# Side-chain swaps in a minibinder against a tail fiber protein

The binder covers an exposed strand edge on a tail fiber protein, together with a neighbouring patch rich in aromatic and aliphatic side chains.

Target sequence: MSYGLLVRGPDNSVMYDMGDYSTRFVTQIVMTLPAGQLTTNYPLNINKNDYFATIVKGNEGVISGLLMTELLAMADNGSVKLTAMMYPANYNRSVTVDVYAIR

Starting binder, 78 residues: HELKLNGVTLIPLPTDDPKRLLFEVIIDGRKFGVDIVAKDDIVKESRIYLALMMKKEPDNVDLQKIAQIIMVYLQTLQ

Co-folded model of the target and the binder:
Amino acid sequence: MSYGLLVRGPDNSVMYDMGDYSTRFVTQIVMTLPAGQLTTNYPLNINKNDYFATIVKGNEGVISGLLMTELLAMADNGSVKLTAMMYPANYNRSVTVDVYAIR
Amino acid sequence: HELKLNGVTLIPLPTDDPKRLLFEVIIDGRKFGVDIVAKDDIVKESRIYLALMMKKEPDNVDLQKIAQIIMVYLQTLQ
């Protein structure tokens, strides 16, 4: 594999091989998940089949001695969806998200 | 150098290539290997590759967990 991502399972078999993909940067947004909520949406003229999203900064759970995957961003039909992975917080959480088209 | 998240353990492995990341990921005692090779920017391209995997494999719980813990690790490199 020249460039990409390869994942092997416990039996050393290939579980995932990225292969060749072409992506195009669409936009960068700031999303805020309000206190007490598990999800929020940022309206954007995209769909879940042709786009994807990734958090590039602000996922604040990383540094503690007990790390948690706090937030996950994903492309949805008509929006970017931001979801808390475990439970709502009692404070607002803001992340910066990049959106890409698969092309 | 070891990272633990929601019962998942990430062990970054040494490489001699600044554009390559190697990991072991342990989920419930099961060991997975991850190899990422970038063209230019390992951090930026790793995020893209992992997000694409999560999109292409939405029902594979192990791959979702693997991508999530590595994305968290990438933030610590900033």

The binder's fourth strand pairs with the target's backbone at G4, L6 and R8. Its first helix lies across target L5, V7, Y16, F52 and I102, while its second helix adds a few contacts. All structures and binding effects here are computed, and none has been measured. Each mutant carries one swap and is compared with the parent, meaning the best design up to that point.

## Q75→P

With Q75→P, near the end of the binder's second helix, the ranking stays about level. The glutamine rests against target N59, and the proline against neighbouring E60. Binder L52 also picks up target M18, but these shifts bring no net gain, and the swap is not kept.

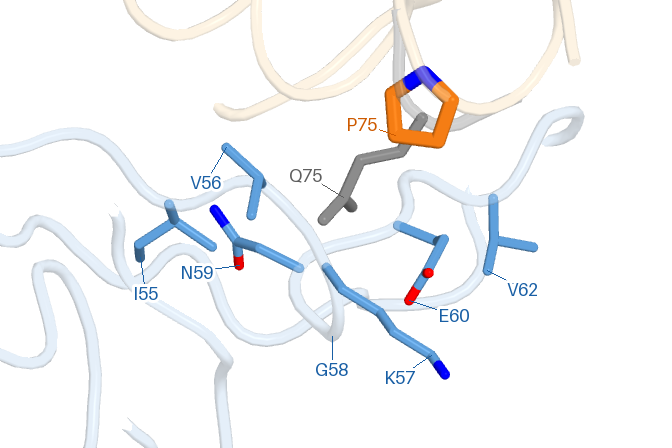
Q75→P near target N59 and E60, with the old side chain in gray, the new one in orange and target residues in blue. These views use one predicted model apiece and draw its polar contacts as dashes; some don't hold up in repeat predictions, and the text doesn't count them.

## D35→L

Predicted affinity decreases sharply with D35→L. Binder D35 sits in the pairing strand and hydrogen-bonds to target L6, backbone to backbone. Leucine could in principle make the same bond, yet the mutant cannot be placed on the target with any confidence. The aspartate side chain may matter to the strand's setting, but the contacts do not show how.

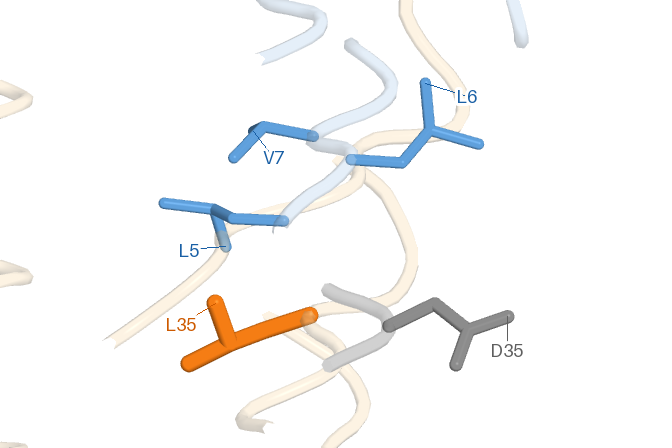
D35→L beside target L5, L6 and V7, with the mutant laid onto the parent's pose.

## R30→N

R30→N leaves the modelled interface about as good as before. At this end of the binder's pairing strand, arginine and asparagine both lean on target P10, so the contact seems to need neither length nor positive charge. The parent keeps R30.

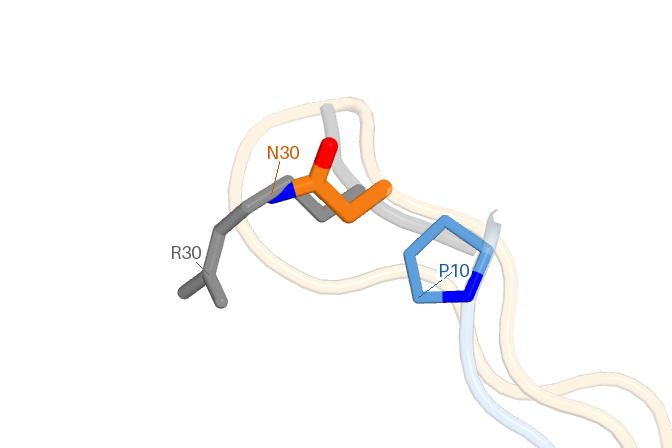
R30→N next to target P10.

## L52→W

The L52→W mutant ranks alongside its parent. From the binder's first helix, leucine touches target Y21, F52 and I102. Tryptophan keeps all three and adds M18, and binder N6 comes against target M86. There is evidently room for a large ring, but no clear reward, so leucine stays.

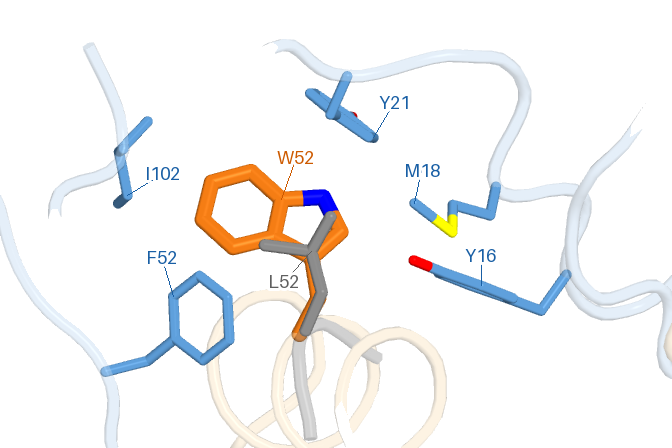
L52→W among target M18, Y21, F52 and I102.

## G33→S

The modelled interface improves with G33→S. Both residues make the same backbone hydrogen bond from the pairing strand to target R8. The new contacts lie elsewhere: binder L52 and K56 reach target M18, and binder Q75 reaches target E60. Glycine is flexible and a poor strand former, so giving this position a side chain may steady the paired edge. This mutant becomes the parent.

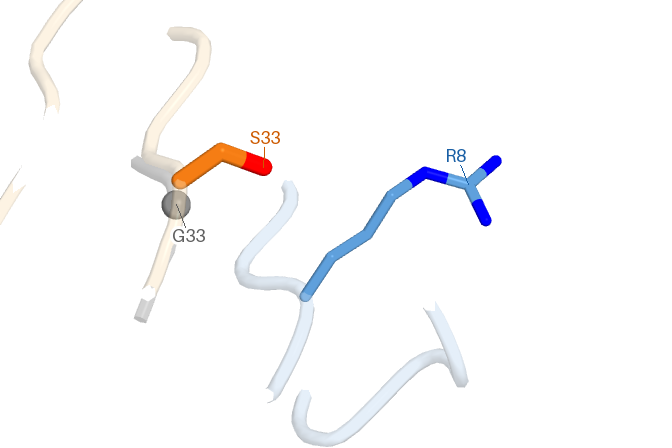
G33→S opposite target R8.

## S33→Q

Going on to S33→Q makes little difference to predicted affinity. The backbone bond to target R8 persists. Binder K55 gains target N49, while binder K56, Q68 and Q75 each lose a contact. Since glutamine does about as well as serine, the earlier gain probably owes more to removing glycine than to the hydroxyl. S33 is retained.

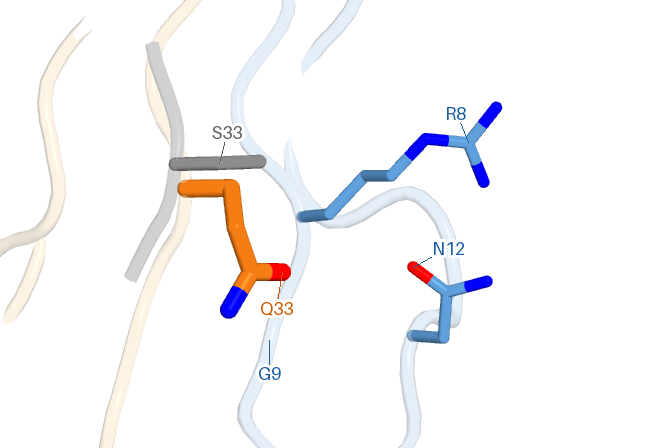
S33→Q near target R8, G9 and N12.

## V34→Y

For V34→Y, the ranking is essentially unchanged. This residue of the pairing strand packs against target V7, and tyrosine extends to target L5 as well. Meanwhile, binder L50 loses target L5 and binder M53 loses target V7. The ring appears to take over packing that the helix already supplied, and valine stays.

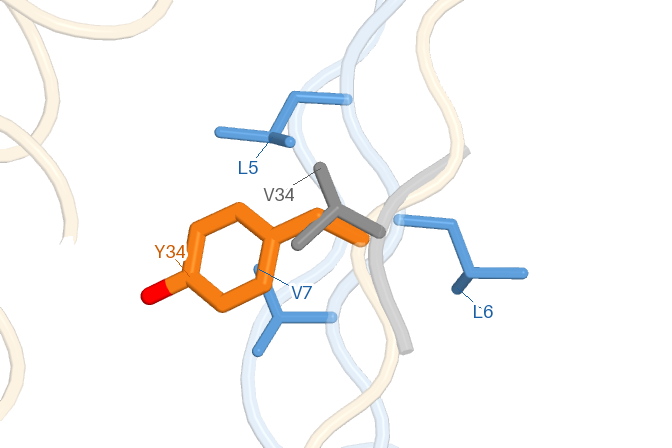
V34→Y against target L5, L6 and V7.

## K44→F

K44→F ranks worse. The lysine, on the binder's first helix, only grazes target Y100, whereas phenylalanine settles against it. However, binder I48 loses Y100, and binder R47 and L50 lose target V56 and L5. New contacts with target T23 and M86 do not compensate. The aromatic pairing seems to come at the expense of the helix's existing fit.

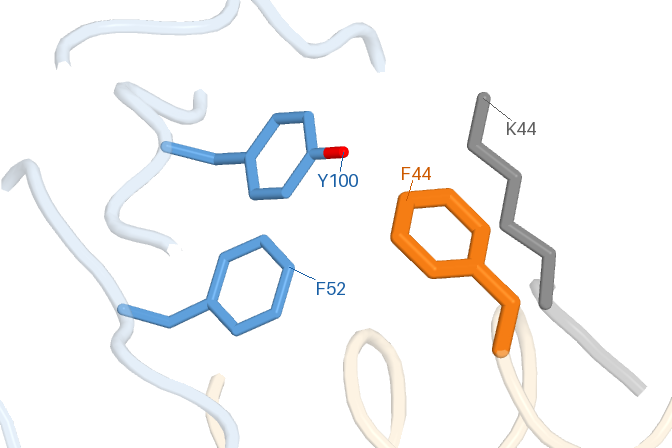
K44→F near target F52 and Y100.

## K55→F

With K55→F, the modelled interface deteriorates. Near the end of the binder's first helix, lysine hydrogen-bonds to the backbone of target K48 and Y51 and touches I102. Phenylalanine keeps I102 and adds target F52, but it has no side-chain donor. Losing those bonds is the likely cost, though several contacts elsewhere also shift.

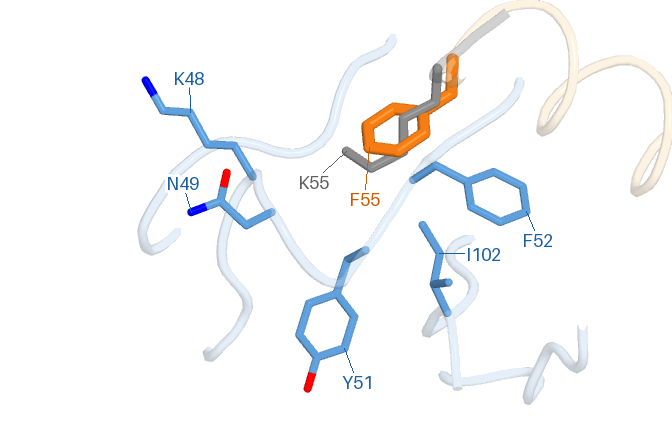
K55→F among target K48, Y51, F52 and I102.

## V72→Q

Predicted affinity holds roughly steady after V72→Q, in the binder's second helix. Valine's packing against target M68 gives way to a hydrogen bond with the backbone of target N59. Binder M54 gains target L72, while contacts with target T54, T69 and E60 drop away. The exchange looks even, and the parent is unchanged.

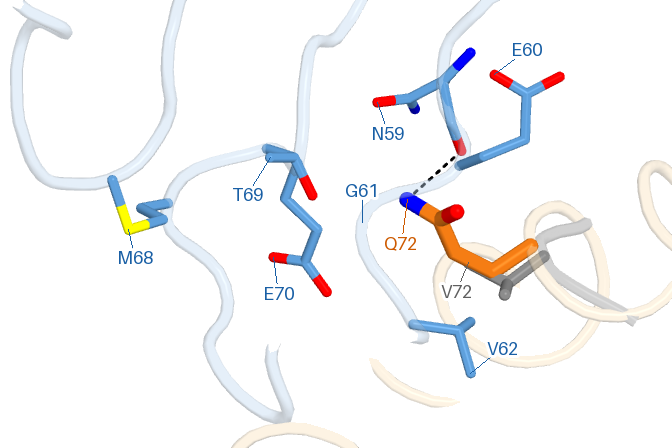
V72→Q near target N59, M68 and T69.

## K55→Q

K55→Q increases predicted affinity. Glutamine keeps the hydrogen bond to the backbone of target K48, trades the one to Y51 for one to A75, and packs against target F52 and A75 in place of I102. Along the same helix, binder A51 gains target T54 and binder M54 gains target L72, although a few other contacts lapse.

Phenylalanine also reached target F52 and ranked worse, so packing there is not enough. The amide probably suits this spot because it fits against the surface while still bonding to exposed backbone. The parent now carries S33 and Q55.

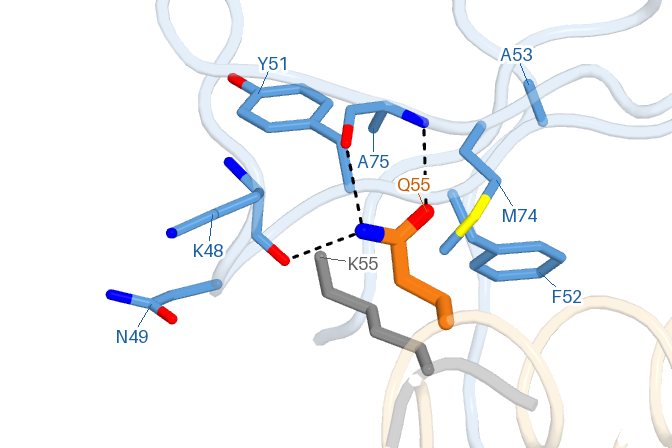
K55→Q among target K48, Y51, F52 and A75.

## L52→V

Predicted affinity decreases with L52→V. Valine still touches target M18, Y21 and F52 but falls short of I102. Binder R47 and I48 also lose target T54 and Y100, and binder N6 loses a hydrogen bond to target T69. Leucine and tryptophan both reach I102, which suggests that this hydrophobic site needs a minimum length. Valine's lower helix propensity may add to the cost.

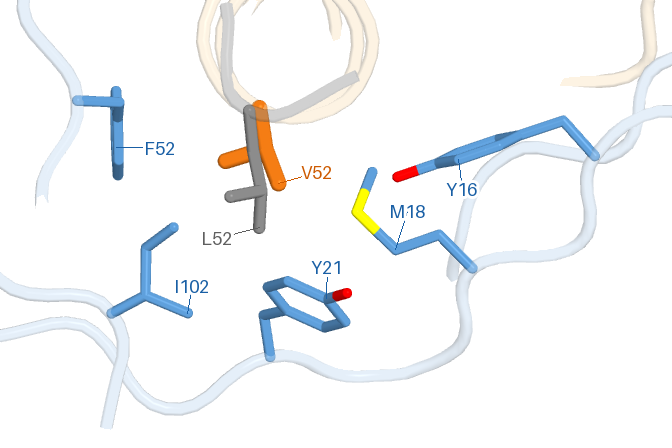
L52→V among target M18, Y21, F52 and I102.

## E57→D

The E57→D mutant ranks worse than the parent. In the loop after the binder's first helix, glutamate lies against target Y16, while aspartate makes no lasting contact with the target. Binder A51 also loses target T54, and binder N6 its bond to target T69. The charge is the same, so the missing methylene, and the reach it gives, is the likely explanation.

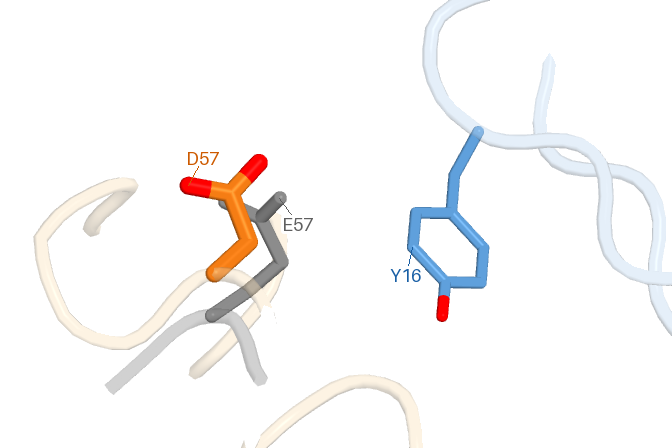
E57→D beside target Y16.

## R47→W

The modelled interface deteriorates badly with R47→W. Arginine, on the binder's first helix, rests on target T54. Tryptophan keeps that contact and adds hydrogen bonds to T54 and the backbone of target I55, while binder Q55 gains one to the backbone of target Y51. Binder M54 loses target L72, and binder N6 its bond to target T69.

These losses do not readily account for so large a drop. The rigid ring may fit poorly, or the charge may matter, but added hydrogen bonds are clearly no guarantee of a better ranking.

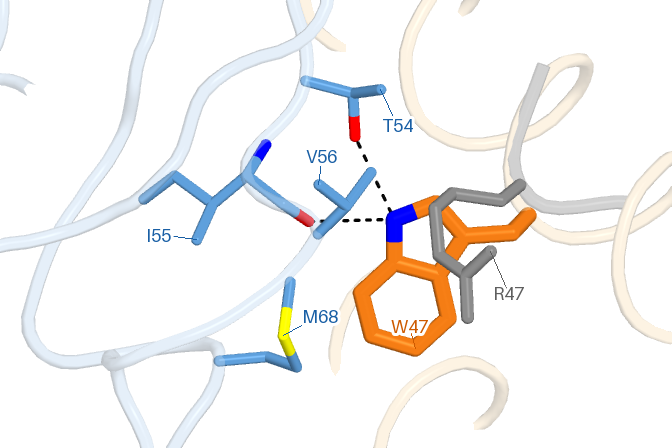
R47→W near target T54, I55 and V56.

## Q75→P with S33 and Q55 present

On this parent, Q75→P ranks better. The glutamine here touches target M68, whereas proline has no persistent target contact. The binder also loses the hydrogen bond from its N6 to target T69 and a salt bridge from its K39 to target D20, so the contacts do not explain the gain.

Proline may reshape the end of the second helix. Because the same swap was neutral in the starting design, its value appears to depend on the rest of the binder. P75 is carried forward.

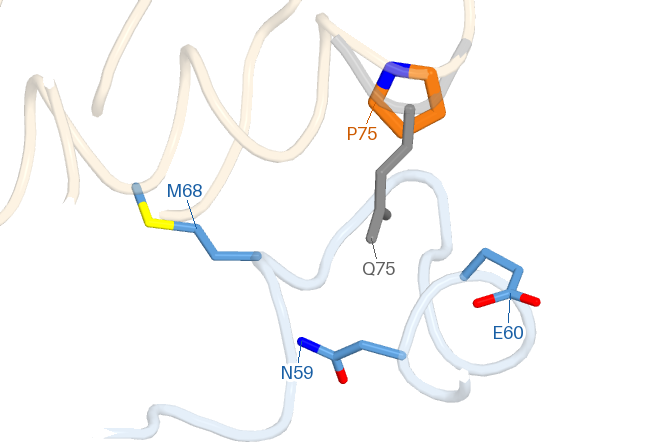
Q75→P near target N59, E60 and M68.

## V72→A

V72→A brings no appreciable change in predicted affinity. Binder V72 now packs against target T69, which alanine only brushes. With glutamine also tolerated here, this part of the second helix seems to contribute little. The parent keeps valine.

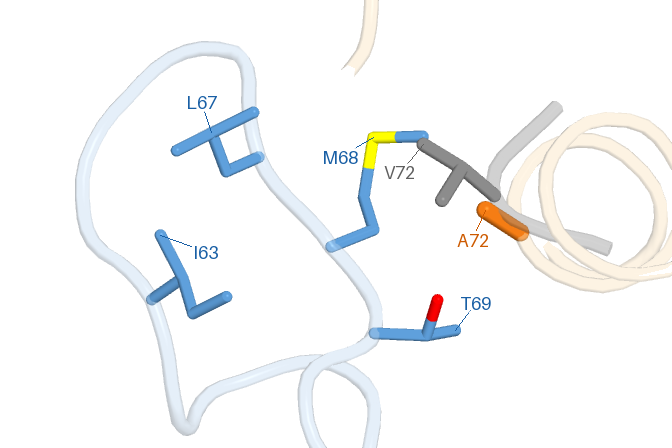
V72→A near target M68 and T69.

## M53→H

With M53→H, predicted affinity decreases steeply. Methionine extends from the binder's first helix onto target L5, V7 and Y16, and histidine keeps L5 and Y16 but misses V7. Binder K56 loses its bond to the backbone of target N49, while new contacts form with target V56 and Y21.

Losing the V7 contact was tolerated in V34→Y, where a nonpolar ring face covered the area. The larger problem here is probably that a polar imidazole replaces a flexible, greasy chain in a hydrophobic site.

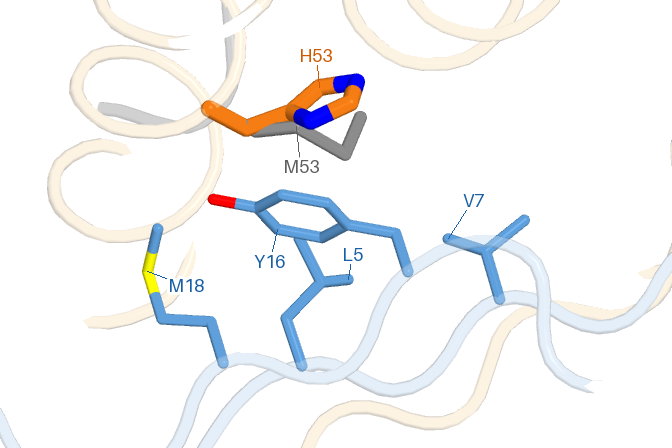
M53→H among target L5, V7, Y16 and M18.

## What this target wants from a binder

The best design carries G33→S, K55→Q and Q75→P. It ranks far better than the starting binder, and its interface is predicted with confidence.

Final sequence: HELKLNGVTLIPLPTDDPKRLLFEVIIDGRKFSVDIVAKDDIVKESRIYLALMMQKEPDNVDLQKIAQIIMVYLPTLQ

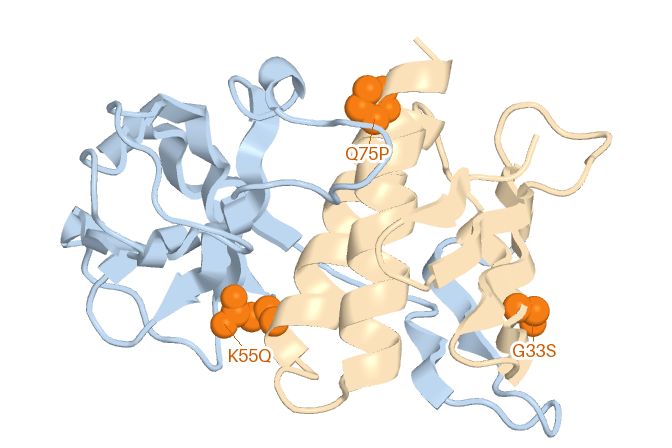
The final complex, with the target in pale blue, the binder in pale orange and the side chains that differ from the start as orange spheres.

The predictions favor a binder strand whose positions 33, 35 and 37 pair with the backbone of target R8, L6 and G4. Serine or glutamine is preferable to glycine at 33, and aspartate is far preferable to leucine at 35. Between these, binder V34 and I36 cover target V7 and L5.

On the first helix, they favor a flexible nonpolar residue such as methionine at 53, facing target L5, V7 and Y16. Position 52 does best with a hydrophobic side chain long enough to reach target I102. Position 55 prefers a polar one that can bond to the target's backbone, with glutamine the best tried. Arginine is worth keeping at 47, as is the reach of glutamate at 57, just beyond the helix.

Binder positions 30 and 72 look permissive, and proline at 75 helps only in the later background. The changes to avoid are shortening 52 or 57, putting histidine at 53, and placing large aromatic rings at 44, 47 or 55, where they make new contacts yet lower predicted affinity.